The starting design is an antibody Fv modelled against a protein adenylyltransferase, with its heavy chain (HC) making most of the contact and its light chain (LC) resting at one edge of the site.

Target sequence: MKLSDIKTKSIPILKKHGIKKAAIFGSYVRGEETKESDIDLLVEFIDVKNKSLLDLIGLEQELEEFFNKKVDVITYNSIHPLLKDYILGEQEVFYEEEY

Starting design: VH: QVELVQSGAEVKKPGESLKISCKGSGYTFNYLIVGWVRQAPGKGLEWMGIILPVLSVTMYSPSFQGQVTISADKSISTAYLQWSSLKASDTAMYYCATYIDDSTGLLYWGQGTLVTVSS VL: DIALTQPASVSGSPGQSITISCTGTSSDVERYEYVSWYQQHPGKAPKLMIYDVSIRPSGVSNRFSGSKSGNTASLTISGLQAEDEADYYCSSLDRIEKEIVFGGGTKLTVL

Here is the predicted structure of the unmutated complex.
Amino acid sequence: MKLSDIKTKSIPILKKHGIKKAAIFGSYVRGEETKESDIDLLVEFIDVKNKSLLDLIGLEQELEEFFNKKVDVITYNSIHPLLKDYILGEQEVFYEEEY
Amino acid sequence: QVELVQSGAEVKKPGESLKISCKGSGYTFNYLIVGWVRQAPGKGLEWMGIILPVLSVTMYSPSFQGQVTISADKSISTAYLQWSSLKASDTAMYYCATYIDDSTGLLYWGQGTLVTVSS
Amino acid sequence: DIALTQPASVSGSPGQSITISCTGTSSDVERYEYVSWYQQHPGKAPKLMIYDVSIRPSGVSNRFSGSKSGNTASLTISGLQAEDEADYYCSSLDRIEKEIVFGGGTKLTVL
């Protein structure tokens, strides 16, 4: 599965789950992916205060069903300060909704 | 809440390899940043490094870079600390613990794994 | 590069208030933005008492409070009780060197 397909085909699901920003991270961005590689996503919810880890897992599960592939999703606000510069420097933002 | 269970105490000789484990409860563990902290007998706490299991992203203390390997297996909610060649100076208690959100607060702690390295 | 200096020991009587200091060797405020405090009883894992300078986790007594001024953080324990006798460690994120540093620890004795 190509990186461009992941970006394009995930957007309708991201919108359905109330995501305003999404980025790819990890092996797909580094070009190191294999067929066993997970799809790693960073997301920001439109309404952050009303979202929990269960909402994130629900998003993950729908993406996994769609791609038939393991998808791992984390939020920007859960990134530890020690990792923030590394993750933000490696991310590839592909979706961002304006107000 | 989060429960961290570490592997049992180890008695080893210098030059031997070792991999100790820190198992969390359920898949939510993989979204927590796991830190490793060393405490030599009668000494203070030392930060060794961290891992975010879901992304397999690690960062090491400069003092421990190249001395240990931090890894995780997401399928079993387990983080690891590993030595390829133990030294007597590696004798210590090793704790795993999880950070909360975007802070440096280690909220949930494992019970510790005592590693004794003697000739 | 930074060190966190704590007094080796402090003591107090039951009911008193005491303060444990944690002073960084650098005046660069970015190195002390995230300060935590840990209590450790003999033979036990450390317990988080304070994070982000002054925030108590759920289940920590309000007798414990944290503050910071410049490069010095403080843990204040009011109404000392016998069970407060333990080792106390401060910790800070050094955003310049991208590392976490612990202080050397303070043994609190309740007399």
């Amino acid at each position: 599965m190509k990186l461009s397909d992941i970006k394009t085909k995930s957007i309708p699901i991201l919108k359905k789950h109330g995501i305003k920003k999404a980025a790819i991270f990890g092996s797909y961005v580094r070009g190191e992916e294999t067929k066993e590689s997970d799809i790693d996503l960073l997301v920001e919810f439109i309404d952050v205060k009303n979202k929990s880890l269960l909402d994130l897992i629900g998003l993950e599960q729908e993406l996994e069903e769609f791609f038939n592939k393991k998808v791992d999703v984390i939020t920007y606000n859960s990134i530890h300060p020690l990792l923030k510069d590394y993750i933000l420097g490696e991310q590839e933002v592909f979706y961002e909704e304006e107000y | 809440q989060v429960e961290l269970v570490q592997s049992g105490a180890e008695v080893k000789k210098p030059g031997e390899s070792l991999k100790i484990s820190c198992k969390g409860s359920g898949y939510t563990f993989n979204y927590l940043i796991v830190g490793w902290v060393r405490q030599a007998p009668g000494k203070g706490l030392e930060w060794m490094g961290i891992i975010l299991p879901v992304l397999s992203v690690t960062m090491y203390s400069p003092s421990f870079q190249g001395q240990v390997t931090i890894s995780a297996d997401k399928s079993i909610s387990t983080a690891y600390l590993q030595w390829s060649s133990l030294k007597a100076s590696d004798t210590a208690m090793y704790y795993c613990a999880t950070y909360i959100d975007d802070s440096t607060g280690l909220l949930y702690w494992g019970q510790g794994t005592l590693v004794t390295v003697s000739s | 590069d930074i060190a966190l200096t704590q007094p080796a020991s402090v003591s107090g009587s039951p009911g008193q208030s005491i303060t444990i200091s944690c002073t960084g060797t650098s005046s660069d405020v970015e190195r002390y933005e995230y300060v935590s405090w840990y209590q450790q009883h003999p033979g036990k894992a450390p317990k988080l008492m304070i994070y982000d300078v002054s925030i108590r986790p759920s289940g920590v007594s309000n007798r414990f409070s944290g503050s910071k001024s410049g490069n010095t953080a403080s843990l204040t324990i009011s109404g000392l009780q016998a069970e407060d006798e333990a080792d106390y460690y401060c910790s800070s994120l050094d955003r310049i060197e991208k590392e976490i540093v612990f202080g050397g620890g303070t043994k609190l004795t309740v007399l």

All structures and outcomes here are computed, and none has been checked by experiment. Numbering is sequential along each chain; binder residues are marked HC or LC, and unmarked residues are the target's.

In CDR-H1, HC Y27 and HC Y31 hydrogen-bond to D72 and E60, respectively. In CDR-H2, HC L55 and HC V57 cover a largely hydrophobic surface around F25, while framework residue HC K74 forms salt bridges with D38 and D72. Both chains gather around the stretch from H80 to L83. This design is the first template, and any variant that outranks the template replaces it.

## Variant 1: HC 59 and LC 98

M to R at HC position 59, with K to N at LC position 98, leaves predicted binding unchanged. The methionine lies against L82 and L83, whereas the arginine leans on Y86. LC N98 gives up the salt bridge to D85 and only grazes L82, so that bridge seems dispensable, unless the arginine compensates. The template stays.

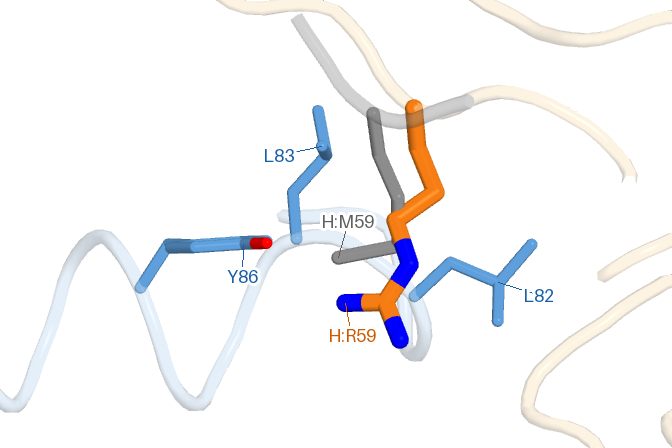
M to R at HC position 59 near L82, L83 and Y86, with the old side chain gray, the new one orange and target residues blue. The close-ups each come from a single predicted structure, whose polar contacts are dashed; some don't hold up in repeat predictions, and the text doesn't count them.

## Variant 2: HC 59 and LC 34

With M to Y at HC position 59 and Y to V at LC position 34, the design ranks higher. HC Y59 keeps the contact with L82 but not L83, and LC V34 loses the old contact with P81. HC I33 and HC V57 also leave L83, while HC I50 gains H80 and HC V57 gains I87. An aromatic ring may cover L82 better than methionine does, though the pair shares the credit. Both substitutions enter the template.

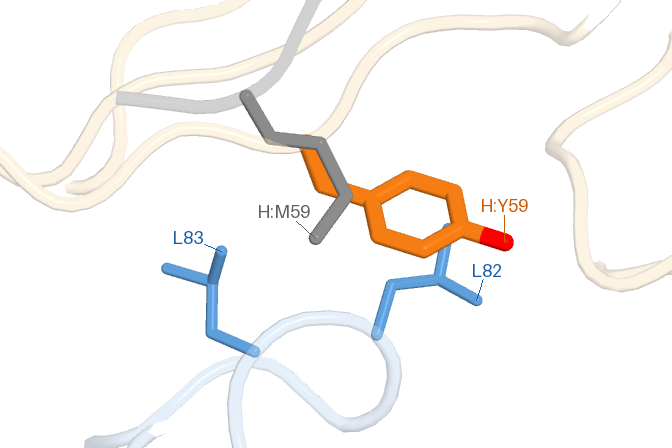
M to Y at HC position 59, beside L82 and L83.

## Variant 3: HC 31 and HC 102

The predicted effect of Y to T at HC position 31 and D to N at HC position 102 is negative. Threonine still meets I74 but lacks the template tyrosine's hydrogen bonds to E60 and D72, and HC Y27 loses its own bond to D72. HC N102 settles against N77 and S78, which the aspartate only brushes, and bonds to the N77 backbone. The losses at the acidic residues probably outweigh that gain.

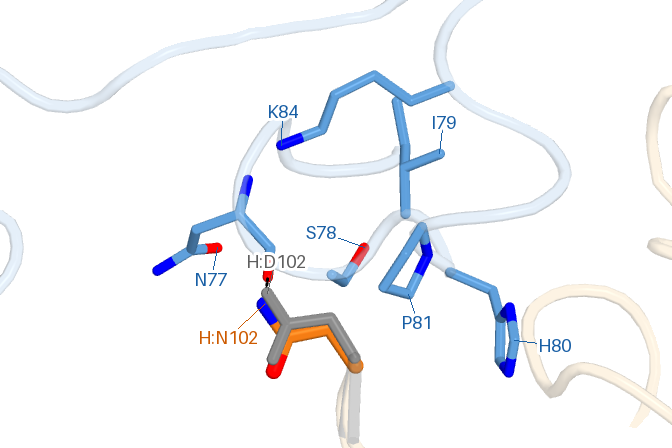
D to N at HC position 102, with N77, S78, H80 and P81.

## Variant 4: HC 55 and HC 58

L to D at HC position 55, together with T to G at HC position 58, ranks far lower. No reliable bound arrangement emerges, so only the old contacts can be read. HC L55 sits against F25, D40 and I74, while HC T58 hardly reaches L83. A carboxylate seems ill suited to the leucine's surroundings, but glycine could also loosen the loop.

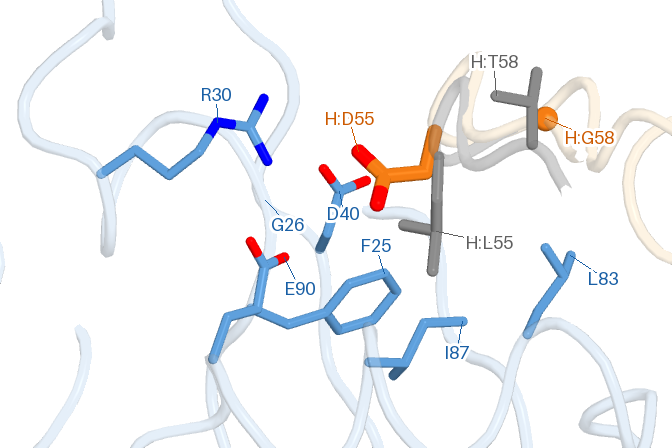
L to D at HC position 55 and T to G at HC position 58, with F25, D40 and L83.

## Variant 5: HC 27 and HC 59

A variant carrying Y to W at HC position 27 and Y to H at HC position 59 underperforms in silico. HC W27 lies on the helical residues L53, L54 and I57, abandoning K70 and the hydrogen bond to D72, and HC Y31 trades I74 for I57. HC H59 still contacts L82, with a smaller, more polar ring. Either the CDR-H1 shift or poorer cover of L82 could be responsible.

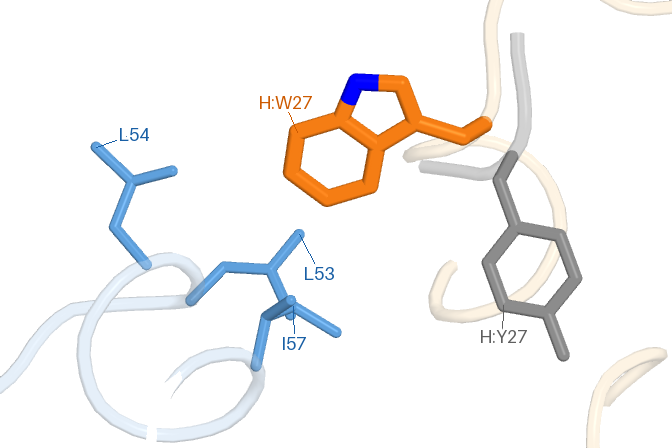
Y to W at HC position 27 near L53, L54 and I57, with the old binder laid onto the new pose.

## Variant 6: HC 99 and LC 100

Y to F at HC position 99 and I to N at LC position 100 rank level with the template, which is retained. Phenylalanine meets H80 as tyrosine does, suggesting that the hydroxyl adds little. LC N100 largely withdraws from H80 and L82, HC W47 loses L82, and HC V57 picks up L83. This edge of the interface appears to tolerate some looser packing.

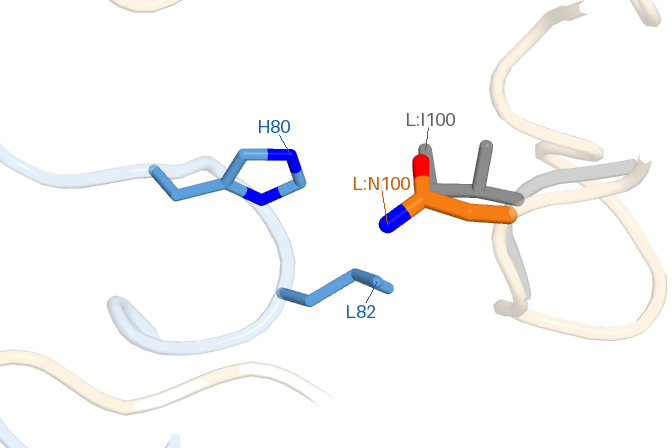
I to N at LC position 100, beside H80 and L82.

## Variant 7: HC 33 and LC 100

Predicted binding is reduced by I to L at HC position 33 with I to E at LC position 100. HC L33 keeps H80 and adds L83, but HC I50 loses H80. LC E100 also leaves H80 and only skims L82. Since a neutral asparagine is tolerated there, a charge beside L82 may be the cost, although the reshaped HC side chain could matter too.

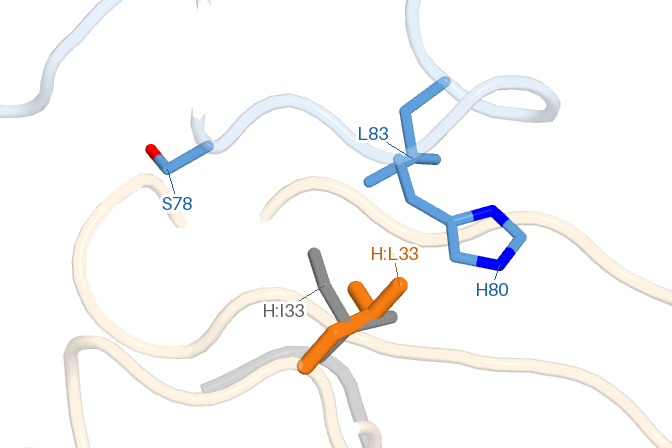
I to L at HC position 33, with S78, H80 and L83.

## Variant 8: HC 54 and HC 101

Combining V to H at HC position 54 with D to L at HC position 101 has a strongly negative predicted effect. The complex is too uncertain to yield new contacts. In the template, HC V54 fits against D72 and I74, and HC D101 lightly touches S78. A rigid ring may not fit the valine's space, or CDR-H3 may be disturbed by the leucine; the pair cannot distinguish these.

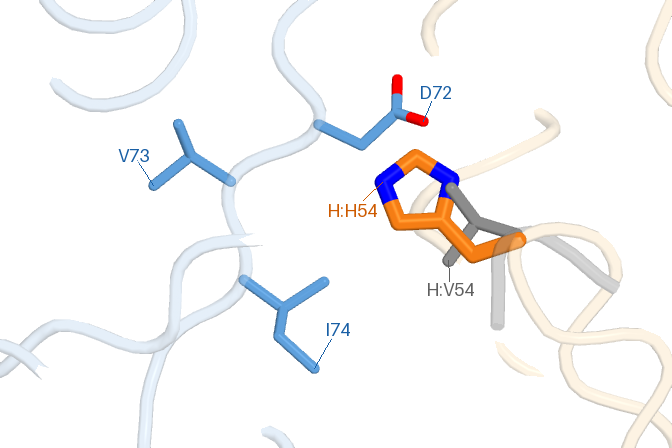
V to H at HC position 54, alongside D72, V73 and I74.

## Variant 9: HC 57 and HC 102

V to D at HC position 57 plus D to P at HC position 102 underperforms by a wide margin in silico. The binder cannot be placed with confidence. HC V57 normally nestles among F25, Y86 and I87, where burying a charge is likely costly. HC D102 is peripheral, lying near N77, S78, H80 and P81, but proline could distort its loop.

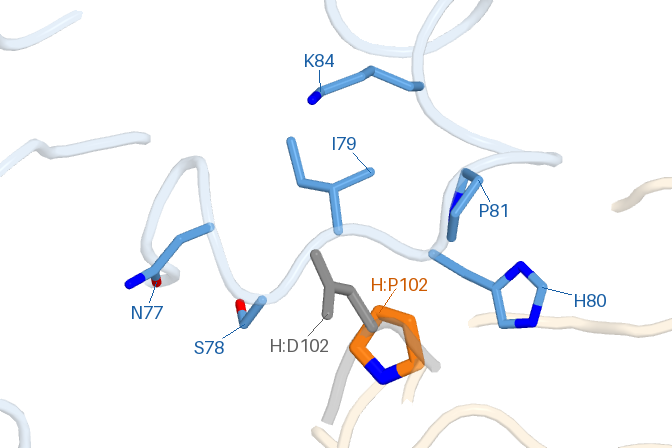
D to P at HC position 102, near N77, S78, H80 and P81.

## Variant 10: HC 59

On its own, Y to R at HC position 59 ranks lower. Arginine still contacts L82, and HC V57 even gains L83, so lost contacts do not explain the result. A neutral aromatic face presumably suits the leucine better than a flexible, charged chain does. This fits variant 1, where a design with arginine merely matches one with methionine.

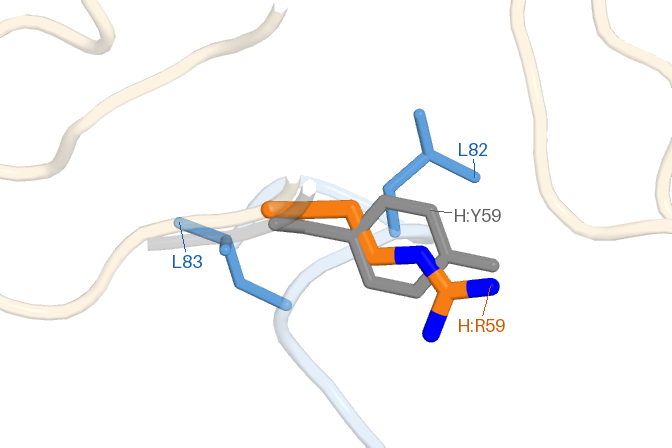
Y to R at HC position 59, beside L82 and L83.

## Variant 11: HC 55

The single substitution L to D at HC position 55 sharply reduces predicted binding. As in variant 4, no dependable complex is modelled, which shows that the aspartate is sufficient without the glycine. The likely reason is twofold: it removes hydrophobic cover from F25 and I74, and it brings a negative charge up against D40.

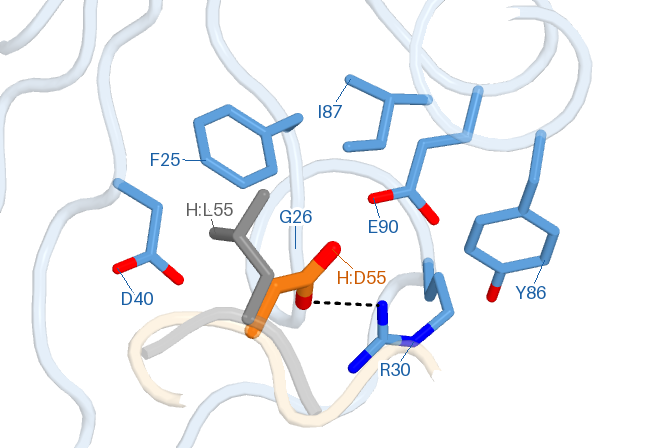
L to D at HC position 55, with F25, R30, D40 and I87.

## Variant 12: HC 99 and HC 101

Y to N at HC position 99 and D to N at HC position 101 have a neutral predicted effect, and neither is kept. The ring's contact with H80 disappears, as does the aspartate's faint touch on S78, while HC V57 gains L83. Neither original side chain looks essential, so simple loss of the charge at HC position 101 is an unlikely explanation for variant 8.

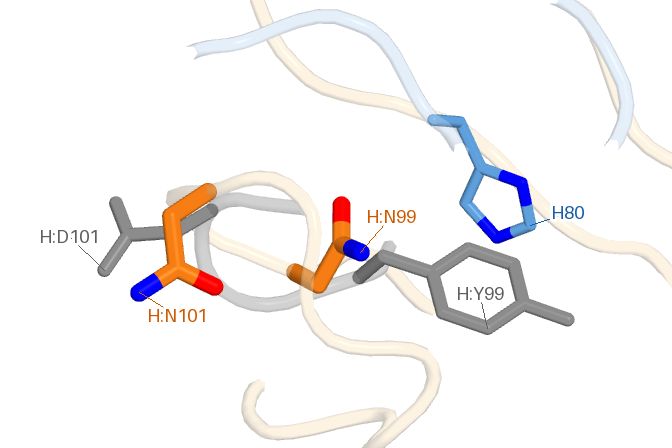
Y to N at HC position 99 and D to N at HC position 101, with H80.

## Variant 13: HC 31 and HC 99

The design ranks lower with Y to W at HC position 31 and Y to F at HC position 99. Tryptophan rests on E60 and I74 and bonds to the V73 backbone, but the tyrosine's hydrogen bonds to E60 and D72 vanish, along with the bond from HC Y27 to D72. HC F99 retains H80 and is tolerated in variant 6, making the tryptophan the likelier cause.

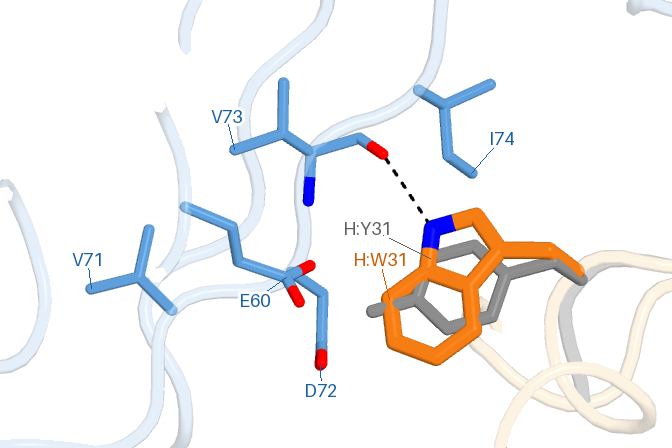
Y to W at HC position 31, with E60, D72, V73 and I74.

## Variant 14: HC 59 and LC 100

For Y to R at HC position 59 with I to D at LC position 100, the predicted effect is negative. Both positions go from close contact with L82 to a glancing one. LC D100 and HC I50 lose H80, and HC Y27 loses K70 and its bond to D72. The arginine alone already lowers the ranking, so the aspartate's share is uncertain.

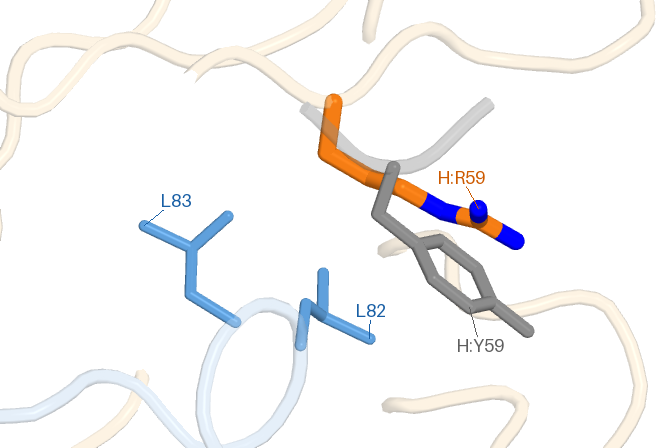
Y to R at HC position 59, shown with L82 and L83.

## Variant 15: HC 33

I to S at HC position 33 improves predicted binding. Isoleucine presses on H80, whereas serine only brushes H80 and L83. Elsewhere, HC Y27 exchanges K70 and its bond to D72 for I57, and HC L52 gains I74 as HC Y31 loses it. A smaller side chain may let the neighbouring loops settle more favorably, consistent with the lower rank of the leucine-bearing variant 7. The serine joins the template.

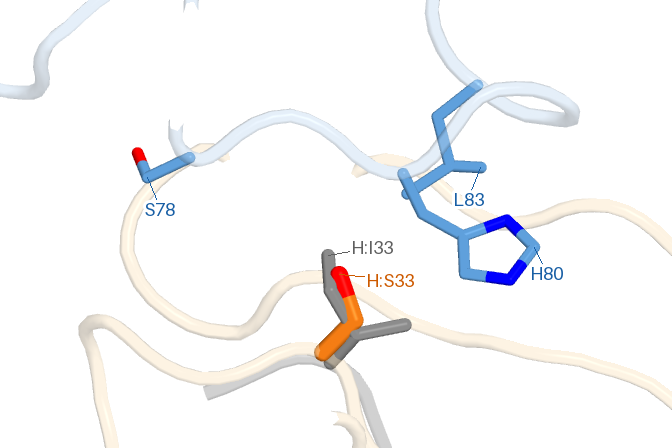
I to S at HC position 33, near S78, H80 and L83.

## Variant 16: LC 99 and LC 100

Predicted binding holds steady after E to F at LC position 99 and I to Q at LC position 100. LC F99 stays at the fringe of L82, like the glutamate, and LC Q100 loosens the isoleucine's contact with that residue. A backbone hydrogen bond appears from HC S103 to H80. A neutral amide again seems acceptable at LC position 100, but the template stays as it is.

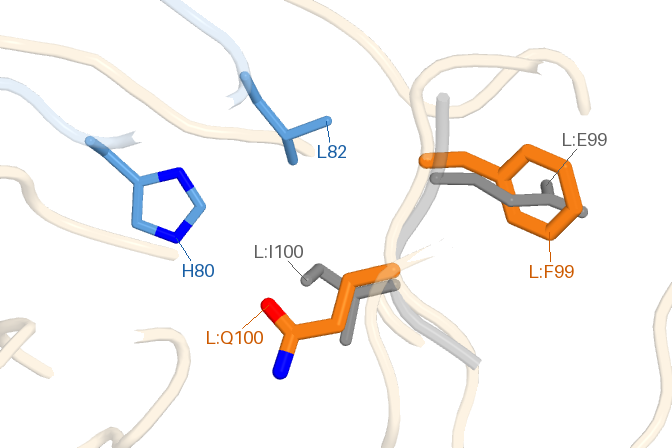
I to Q at LC position 100 and E to F at LC position 99, with H80 and L82.

## Variant 17: HC 54 and HC 103

V to Q at HC position 54, paired with S to G at HC position 103, outperforms the template in silico. Glutamine preserves the valine's contacts with D72 and I74 and adds hydrogen bonds to E60 and the V73 backbone. HC G103 remains marginal near H80 and P81. HC Y27 gains L54 and HC Y31 regains I74, while HC D102 loses a salt bridge with K84. The new hydrogen bonds are a plausible cause, though the glycine may contribute. Both substitutions are carried forward.

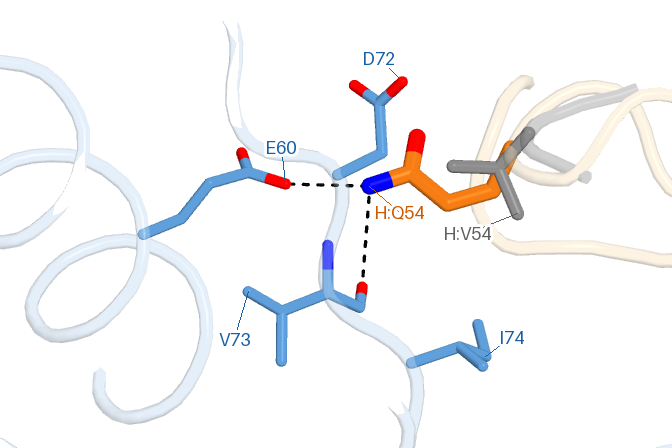
V to Q at HC position 54, with E60, D72, V73 and I74.

## Variant 18: HC 54 and LC 100

With Q to P at HC position 54 and I to Y at LC position 100, the design ranks far lower. Proline stays against D72 and I74 but cannot donate the hydrogen bonds to E60 and V73, and HC Y31 and HC L52 both lose I74. LC Y100 keeps L82 and adds a hydrogen bond to H80. The lost bonds and a constrained CDR-H2 backbone probably dominate, although the tyrosine is not tested separately.

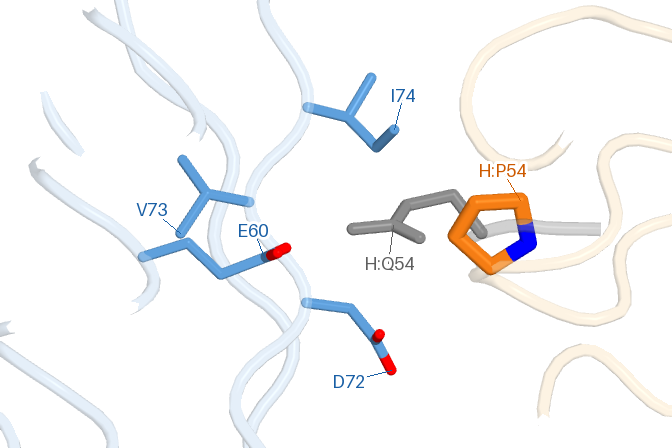
Q to P at HC position 54, with E60, D72, V73 and I74.

## What the predictions favor

The best design is variant 17, which ranks far higher than the start and has a confidently predicted interface. It carries HC S33, HC Q54, HC Y59, HC G103 and LC V34.

Final design: VH: QVELVQSGAEVKKPGESLKISCKGSGYTFNYLSVGWVRQAPGKGLEWMGIILPQLSVTYYSPSFQGQVTISADKSISTAYLQWSSLKASDTAMYYCATYIDDGTGLLYWGQGTLVTVSS VL: DIALTQPASVSGSPGQSITISCTGTSSDVERYEVVSWYQQHPGKAPKLMIYDVSIRPSGVSNRFSGSKSGNTASLTISGLQAEDEADYYCSSLDRIEKEIVFGGGTKLTVL

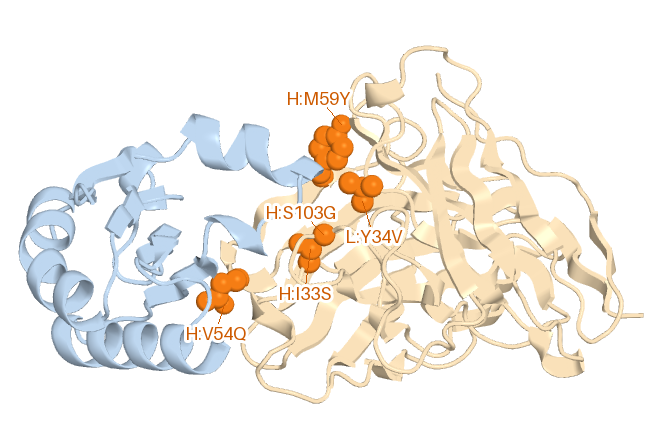
The whole final complex, with the target pale blue, the binder pale orange and side chains that differ from the start as orange spheres.

The predictions favor a binder that covers F25, I74, Y86 and I87 with hydrophobic side chains, here HC L55 and HC V57. Beside that surface they favor neutral hydrogen-bond donors that reach E60: tyrosine at HC position 31 and glutamine at HC position 54, which also meets the V73 backbone. The salt bridges from HC K74 to D38 and D72 are present in both the starting and final designs, though their value is untested.

Around L82, tyrosine is preferred at HC position 59, with HC W47, LC L93 and LC I100 completing the cover. Near H80, a small serine at HC position 33 does better than isoleucine despite making less contact. HC position 99 is permissive, and LC position 100 accepts neutral amides.

The clearest things to avoid are aspartate at HC position 55 and arginine in place of HC Y59, each tested alone. Paired substitutions argue more tentatively against aspartate at HC position 57, histidine or proline at HC position 54, threonine or tryptophan at HC position 31, and acidic residues at LC position 100.